# Fitting an antibody to a charged face of a MerR regulator

How does an antibody hold a surface that mixes arginines, acidic side chains, tyrosines and exposed isoleucines? Charged and polar groups need partners to make up for the water they lose, while nonpolar patches need a close fit. This is the problem posed by a mostly helical site on a bacterial MerR family transcriptional regulator. Every structure and binding outcome here comes from computation, and none from measurement.

Target: MNIKEVSDVTGLSADTIRYYERIGLIPKIARKSSGVRNFSESDVAILEFIRCFRSAGMSIERLIEYMGLVQAGDSTVEARIDLLKEEQEELRSRLSEIQQALDRLDYKIENYQTILRGAENQLFTDGGSSFKKGRG

Starting antibody Fv: VH: QVQLQQSGPELEKPGASVKISCKASGYTDPDSETNWVKQSHGKSLEWIGLIEPAFGTASYNQKFRGKATLTVDKSSSTAYMDLLSLTSEDSAVYFCARHEIFSSNKDYWGSGTPVTVSS VL: DIELTQSPAIMSASPGEKVTMTCSASSSVEDIHWYQQKSGTSPKRWIYDTSNLDSGVPGRFSGSGSGNSYSLTISSVEAEDDATYYCQQTDDDQYTFGSGTKVEIK

Folding the sequences together gives this model.
């Protein structure tokens, strides 16, 4: 696959893919005689894996460390799990913060409606029909 | 809303050095690269180089090796460019640009830093 | 370095006309980015990866091409399209911009 096809499948821009190659996050991609990149199925799988972790907020440094452990072979499985557990705990912490922010927003929306209704009722306070309880 | 704030205009003598800053305000991906671009009056754009913040690695246009030095402070979201041994040919507007390639795929540019080198 | 030659250097158009400009690369490239720069302002990326419009770019703009030859087309120009358009390659370690096509709207 060429870089345009890989970009379409992965949703990564061509410049993102080139950046990942440049910093060593992915192996150097084979080139055709024309000089253009020729991605294997393995290369695409690696890019999709990276995209998933990047969208979850894993830093470039951490992800390079993880990929290095993968390349070192099966002896590093325990270290990989430990690294992923560290990322999991960071995500759980961020999720808790987002939930708290959402709860605060929900409260403000509820109180905004109450305040707005009070203000609307005051608009109709002249002697006709406003605040019927005062007459009734 | 991301904005790139560049340091103000510079007026320098030949042989001096200048350091231009580019600070991102608002949310940006902390791993995004900063590119630097030169535009001389009435001329096209020249790419100077880029700096990636994960490892502090710079890549340079060969023409600007020894002229420009790129650095980054990831914690302050600020990139820097040092221009050395200024000559009149260095008189130009210098832009920084960030391409948010990981999350938003959005393009951000500073307003440019004019550098004038006069004898 | 991959040299990008843009043609024409300057063009005039009336509102409603179709405009096409080209970017020729000295060596085959994988894709081209396009930038719009209005007088006195910073460039803005307009089209990335040959054909993808950046956010907020009007649908009258399109990009196409492959290998050594790329183009930007405006299907029906408007007054706000008055600007200089630059192509860029980021294929290798030596990024380059084209010389620009200045579009003047009458």

H: and L: mark the antibody's heavy and light chains, each numbered sequentially rather than by an antibody scheme. Unprefixed residues are the target's. At the start, the light chain faces D15, R18 and R37, CDR-H3 lies against T16, Y19, Y20 and R54, and CDR-H2 covers I23, I60 and I64. Each step is compared with the reference, the best design so far.

## Step 1: H:L50Y and H:F55N

Does this pair gain or lose affinity? It is predicted to lose affinity.

Both sites are in CDR-H2, where H:L50 grazes R22 and H:F55 rests against E61 and I64. The variant has no reliable modelled pose, so its contacts cannot be read. Asparagine may be a poor cover for I64, or tyrosine too bulky beside R22.

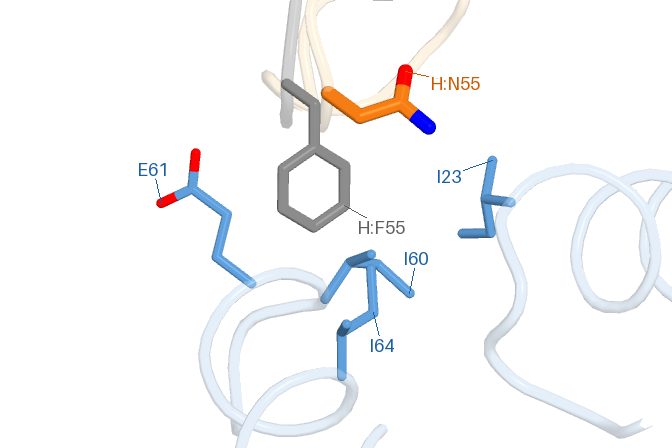
H:F55N near I23, I60, E61 and I64, with the old side chain gray, the new one orange and target residues blue. Throughout, dashed lines are the polar contacts of just the one model drawn; the text goes by what most predictions agree on, which may be fewer bonds.

## Step 2: H:F102E

Is there reason to worry that H:F102E wrecks binding? No, it is predicted to enhance it.

The CDR-H3 phenylalanine lies among T16, Y19, Y20 and R54. Glutamate stays against Y20, hydrogen-bonds to it and forms a salt bridge with R54. Satisfying these polar groups apparently outweighs losing the ring, along with the H:D29 bridge to R54 and two contacts with I60. This variant becomes the reference.

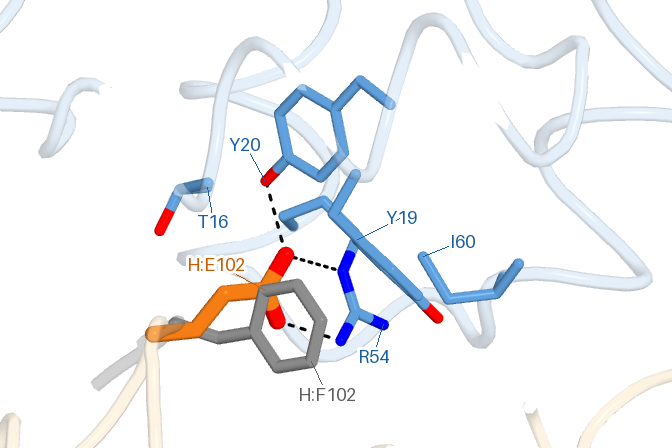
H:F102E with T16, Y19, Y20, R54 and I60.

## Step 3: L:E30G and L:T90Y

Are these edits likely to be harmful? Yes, the predicted loss is large.

L:E30, in CDR-L1, bridges to both R18 and R37, hydrogen-bonds to the R37 backbone and touches I3 and V36. Glycine keeps no steady contact. In CDR-L3, tyrosine merely leans on R18, where threonine hydrogen-bonds to D15 and R18. L:H33 also loses its bond to D15, so much of the light chain's polar network goes at once.

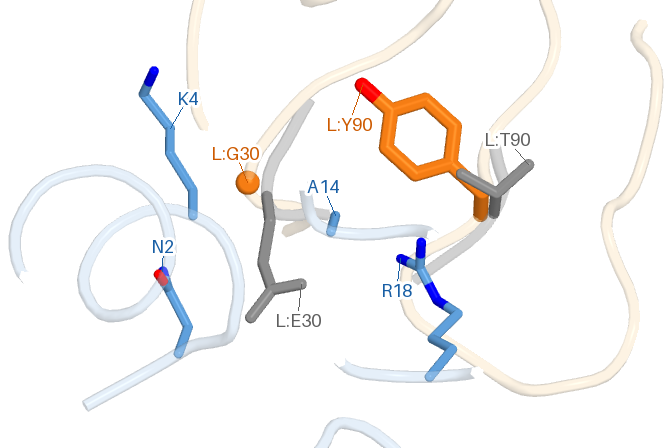
L:E30G and L:T90Y with N2, K4, A14 and R18, the old binder laid onto the new pose.

## Step 4: H:I101S and L:Y95E

Do these edits make the antibody stick better? No, modelled binding gets worse.

Serine in CDR-H3 hydrogen-bonds to T16 but gives up isoleucine's contact with Y19. In CDR-L3, L:Y95 hydrogen-bonds to R22, yet glutamate finds no stable partner despite its complementary charge. Either loss could be responsible.

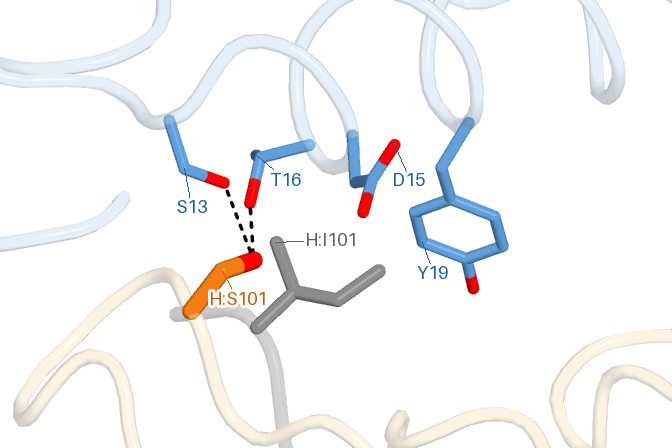
H:I101S with S13, D15, T16 and Y19.

## Step 5: H:A54G

Would the antibody bind better or worse after H:A54G? Worse, by prediction.

This CDR-H2 alanine sits against E61, which glycine hardly reaches. Across the interface, L:H33 and L:T90 lose their hydrogen bonds, while L:D49 gains a bridge to R18 but nears the like-charged D15. Removing a methyl group may loosen the loop and shift the whole fit.

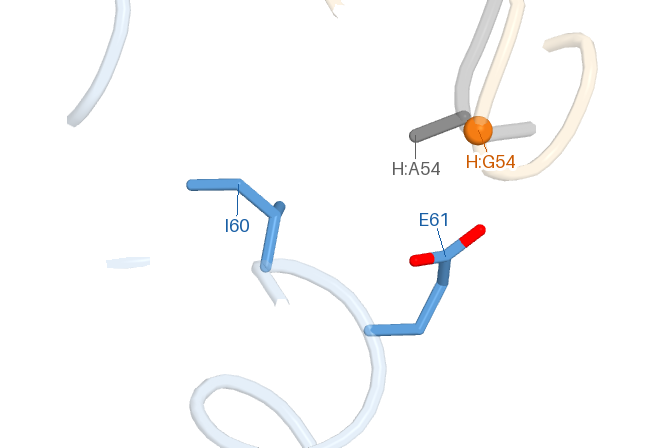
H:A54G with I60 and E61.

## Step 6: H:F55L and L:Y95W

What is the verdict on this pair? It is computed to be beneficial.

Leucine keeps the nonpolar contact with I64 and no longer touches the charged E61. Tryptophan replaces a hydrogen bond to R22 with close packing, which suits a broad ring beside an arginine. H:A54 also regains I60. Neither edit can be credited alone, and both enter the reference.

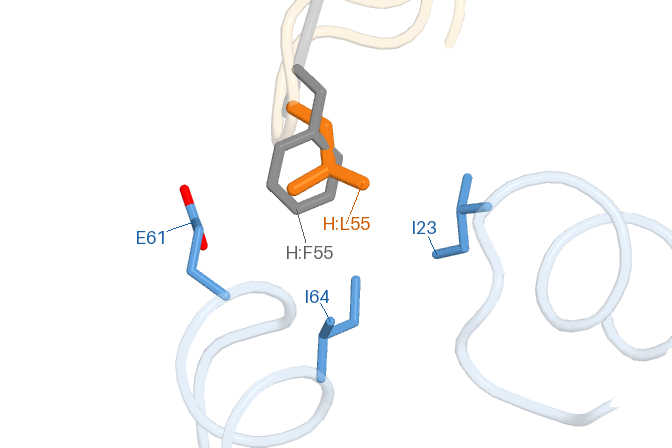
H:F55L with I23, E61 and I64.

## Step 7: H:L55H, H:E102F, L:E30Q and L:D91E

Does this set gain or lose affinity? It loses a great deal of predicted affinity.

No dependable pose emerges. The edits remove the charges that pair H:E102 with R54 and L:E30 with R18 and R37. They also put a polar ring at the site facing I64 and lengthen the CDR-L3 aspartate that bridges to R18. The lost charges are plausible causes, but the effects cannot be separated.

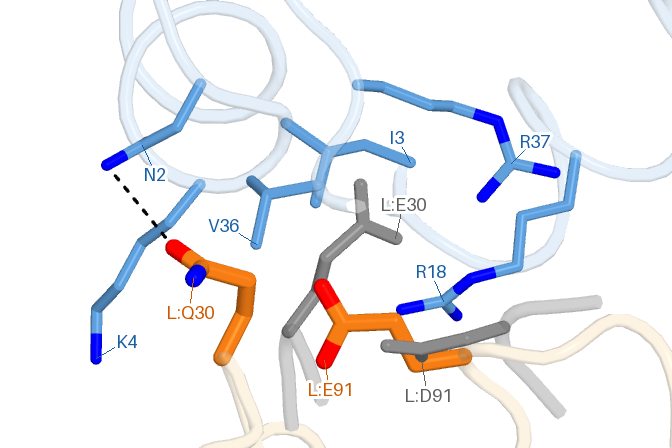
L:E30Q and L:D91E with N2, I3, K4, R18, V36 and R37.

## Step 8: H:A54G

Should H:A54G be a worry in the present reference? Yes, binding is predicted to worsen.

Alanine now contacts I60, whereas glycine only brushes E61. L:H33 again loses its bond to D15, and new bridges from L:D31 to K4 and L:D91 to R31 do not compensate. The same result in two backgrounds suggests that this position needs a side chain.

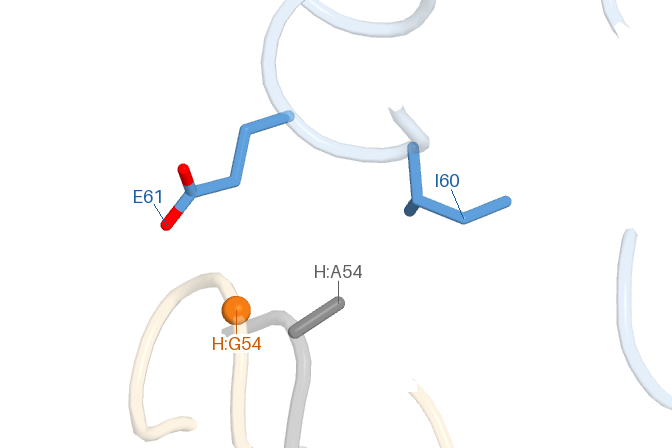
H:A54G beside I60 and E61.

## Step 9: L:E30Y and L:D31W

Are these CDR-L1 edits likely to harm binding? Yes, severely so in the model.

Tyrosine hydrogen-bonds to N2 and lies along I3, K4 and V36, while tryptophan meets I3, K4 and A14. But both acids' bridges to R18 vanish, as do the bridge to R37 and the L:H33 bond to D15. Broad aromatic contact seems a poor substitute for charge pairing here.

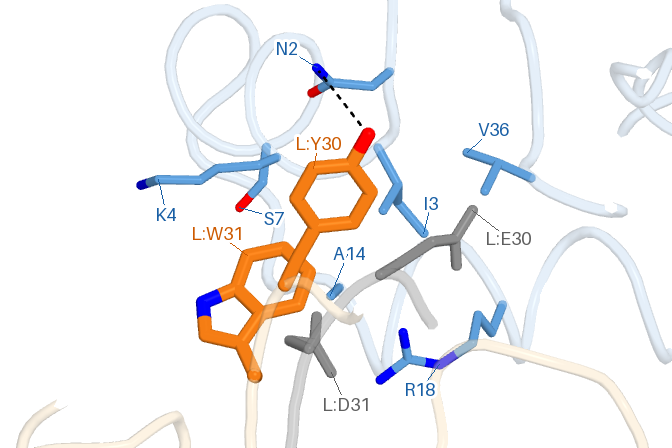
L:E30Y and L:D31W with N2, I3, K4, S7, A14, R18 and V36.

## Step 10: H:L50Q and H:A54T

Does this pair tighten the antibody's hold? No, predicted binding stays roughly where it was.

Glutamine adds a hydrogen bond to leucine's contact with R22, and threonine touches E61 as well as I60. Meanwhile, the bridges from H:D31 to R54 and from framework H:K74 to E61 disappear. Gains and losses may cancel, and the reference stands.

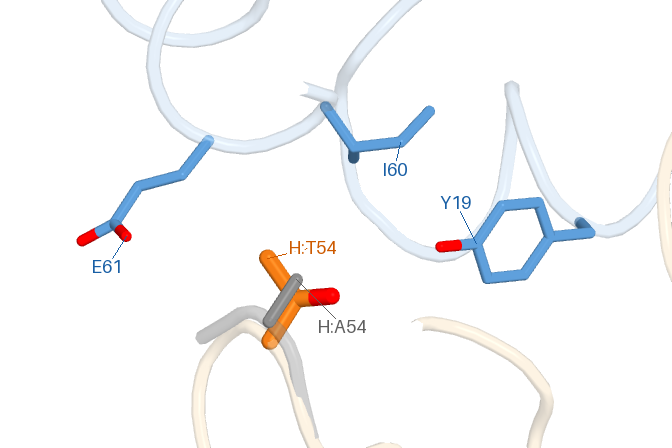
H:A54T with Y19, I60 and E61.

## Step 11: H:D31G, H:E102A, L:D31F and L:W95Y

Is binding better or worse with these edits? It is expected to be far worse.

Both H:D31, in CDR-H1, and H:E102 lose their bridges to R54, and alanine cannot hold Y20. Phenylalanine contacts I3, A14 and R18 but cannot pair with a charge, and L:E30 lets go of R18 too. Tyrosine restores a hydrogen bond to R22 and H:D29 picks up R54, apparently too little to offset three missing acids.

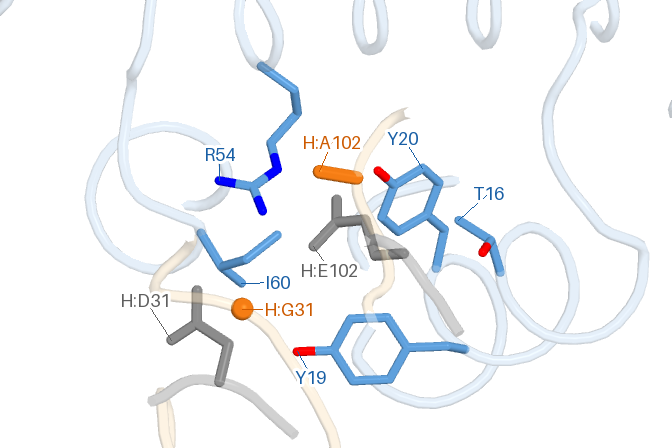
H:E102A and H:D31G with T16, Y19, Y20, R54 and I60.

## Step 12: H:E33I

What is the verdict on H:E33I? The prediction is neutral.

Isoleucine preserves this CDR-H1 position's contact with Y19 but drops the salt bridge to R22. H:E52 gains a hydrogen bond to Y19, perhaps compensating. This bridge appears dispensable, though the edit is not kept.

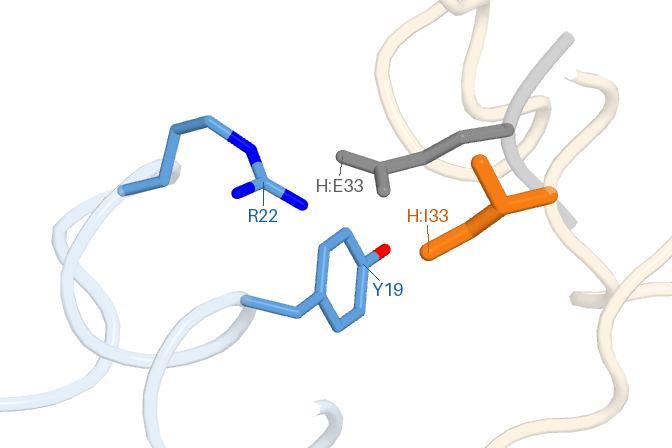
H:E33I with Y19 and R22.

## Step 13: H:I101F

Does H:I101F gain or lose affinity? Neither, as predicted affinity is conserved.

Phenylalanine lies against D15 and Y19, as isoleucine does, but loses touch with T16. The backbone hydrogen bond to T16 passes to H:E102, and L:H33 loses its bond to D15. The ring seems to fit without offering an advantage, so the reference is unchanged.

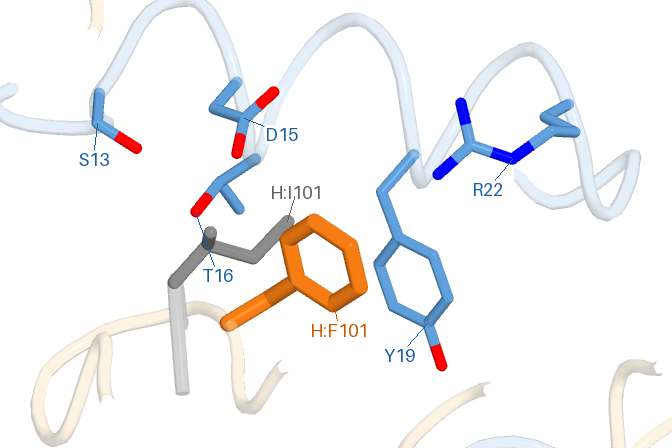
H:I101F with S13, D15, T16, Y19 and R22.

## Step 14: H:S32A, H:I101F, H:S104T and L:D91S

Might this combination spoil binding? No, it is predicted to improve it.

H:F101 now covers T16 along with D15 and Y19. L:S91 gives up the bridge to R18 but retains backbone hydrogen bonds to R31 and R37. H:32 and H:104, in CDR-H1 and CDR-H3, make no steady target contact before or after. Elsewhere, H:L55 reaches I23, H:E102 nestles against R54, and L:W95 leaves R22.

Since H:I101F alone is neutral, the gain seems to need at least one other edit, though the contacts do not reveal which. All four enter the reference.

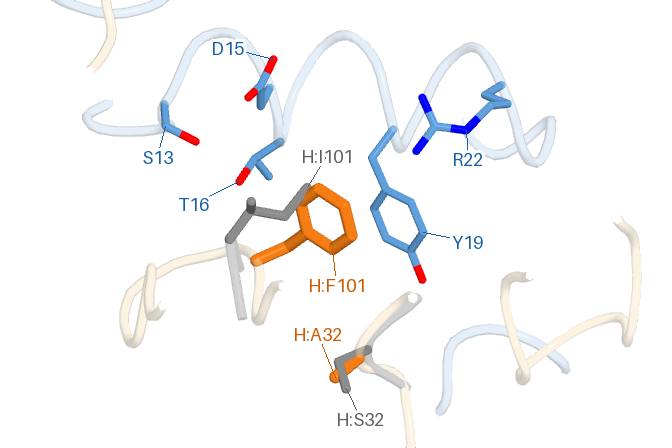
H:I101F and H:S32A with S13, D15, T16, Y19 and R22.

## Step 15: L:T90Y

Is L:T90Y alone likely to be harmful? Yes, it weakens modelled binding.

Threonine's hydrogen bonds to D15 and R18 give way to a ring resting on R18, and the heavy chain loses contacts at R54, I60 and I64. The larger drop in step 3 suggests that L:E30G adds harm of its own, although the reference there is different.

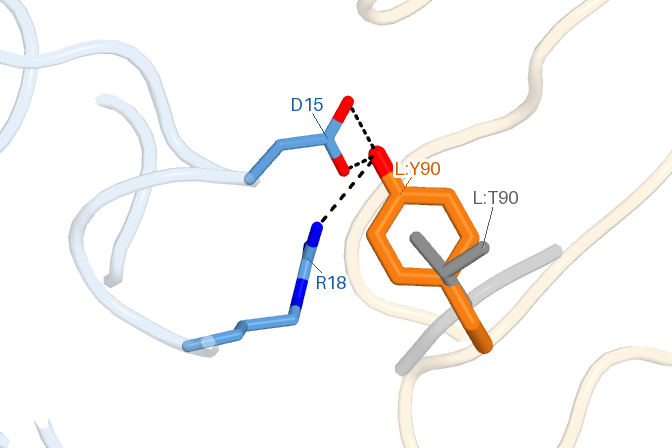
L:T90Y with D15 and R18.

## Step 16: L:V29Y and L:T90Q

Do these edits help the antibody stick? No, they are predicted to make binding worse.

In CDR-L1, tyrosine skims V36 just as valine does. Glutamine keeps a hydrogen bond to D15 but none to R18, which also loses its bridge with L:D31. New bridges to K4 and D15 do not make up the difference. As with tyrosine at L:90, a longer side chain may fit poorly between D15 and R18, though L:V29Y could contribute.

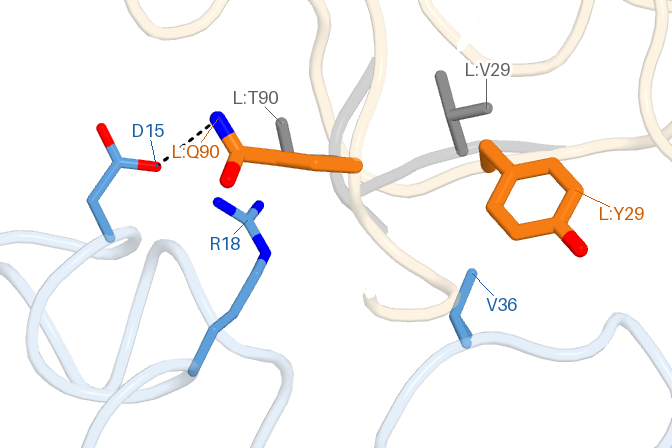
L:T90Q and L:V29Y with D15, R18 and V36.

## What does this target want?

The best design comes from step 14 and carries H:S32A, H:F55L, H:I101F, H:F102E, H:S104T, L:D91S and L:Y95W. Its interface is confidently modelled, and it is predicted to bind far better than the start.

Final Fv: VH: QVQLQQSGPELEKPGASVKISCKASGYTDPDAETNWVKQSHGKSLEWIGLIEPALGTASYNQKFRGKATLTVDKSSSTAYMDLLSLTSEDSAVYFCARHEFESTNKDYWGSGTPVTVSS VL: DIELTQSPAIMSASPGEKVTMTCSASSSVEDIHWYQQKSGTSPKRWIYDTSNLDSGVPGRFSGSGSGNSYSLTISSVEAEDDATYYCQQTSDDQWTFGSGTKVEIK

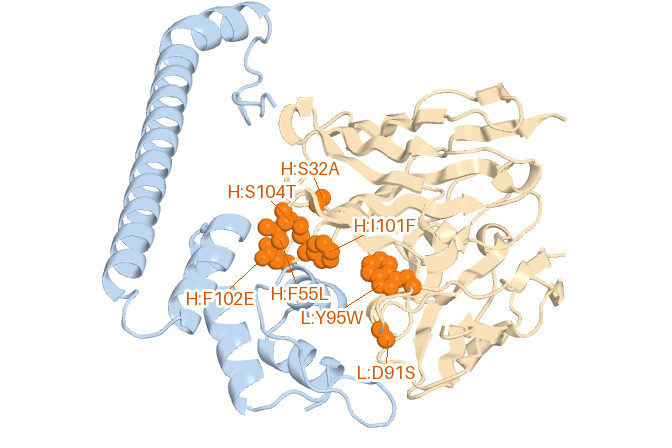
The whole final complex, with the target pale blue, the antibody pale orange and side chains that differ from the start as orange spheres.

The predictions favor well-placed acids: glutamate at H:102 for R54 and Y20, and glutamate at L:30 for R18 and R37. The aspartates at H:31 and L:31 support these pairings, though neither is tested alone. They also favor a small hydrogen-bonding threonine at L:90, with L:H33 holding D15 nearby.

Around this polar network, they favor a large nonpolar residue at H:101 over T16 and Y19, leucine at H:55 against I23 and I64, and a small side chain at H:54 beside I60. The bridges from H:33 and L:91 appear expendable.

The changes to avoid are glycine at H:54, larger residues at L:90, and combinations that strip the acids facing R18, R37 and R54, even when aromatic replacements cover more surface.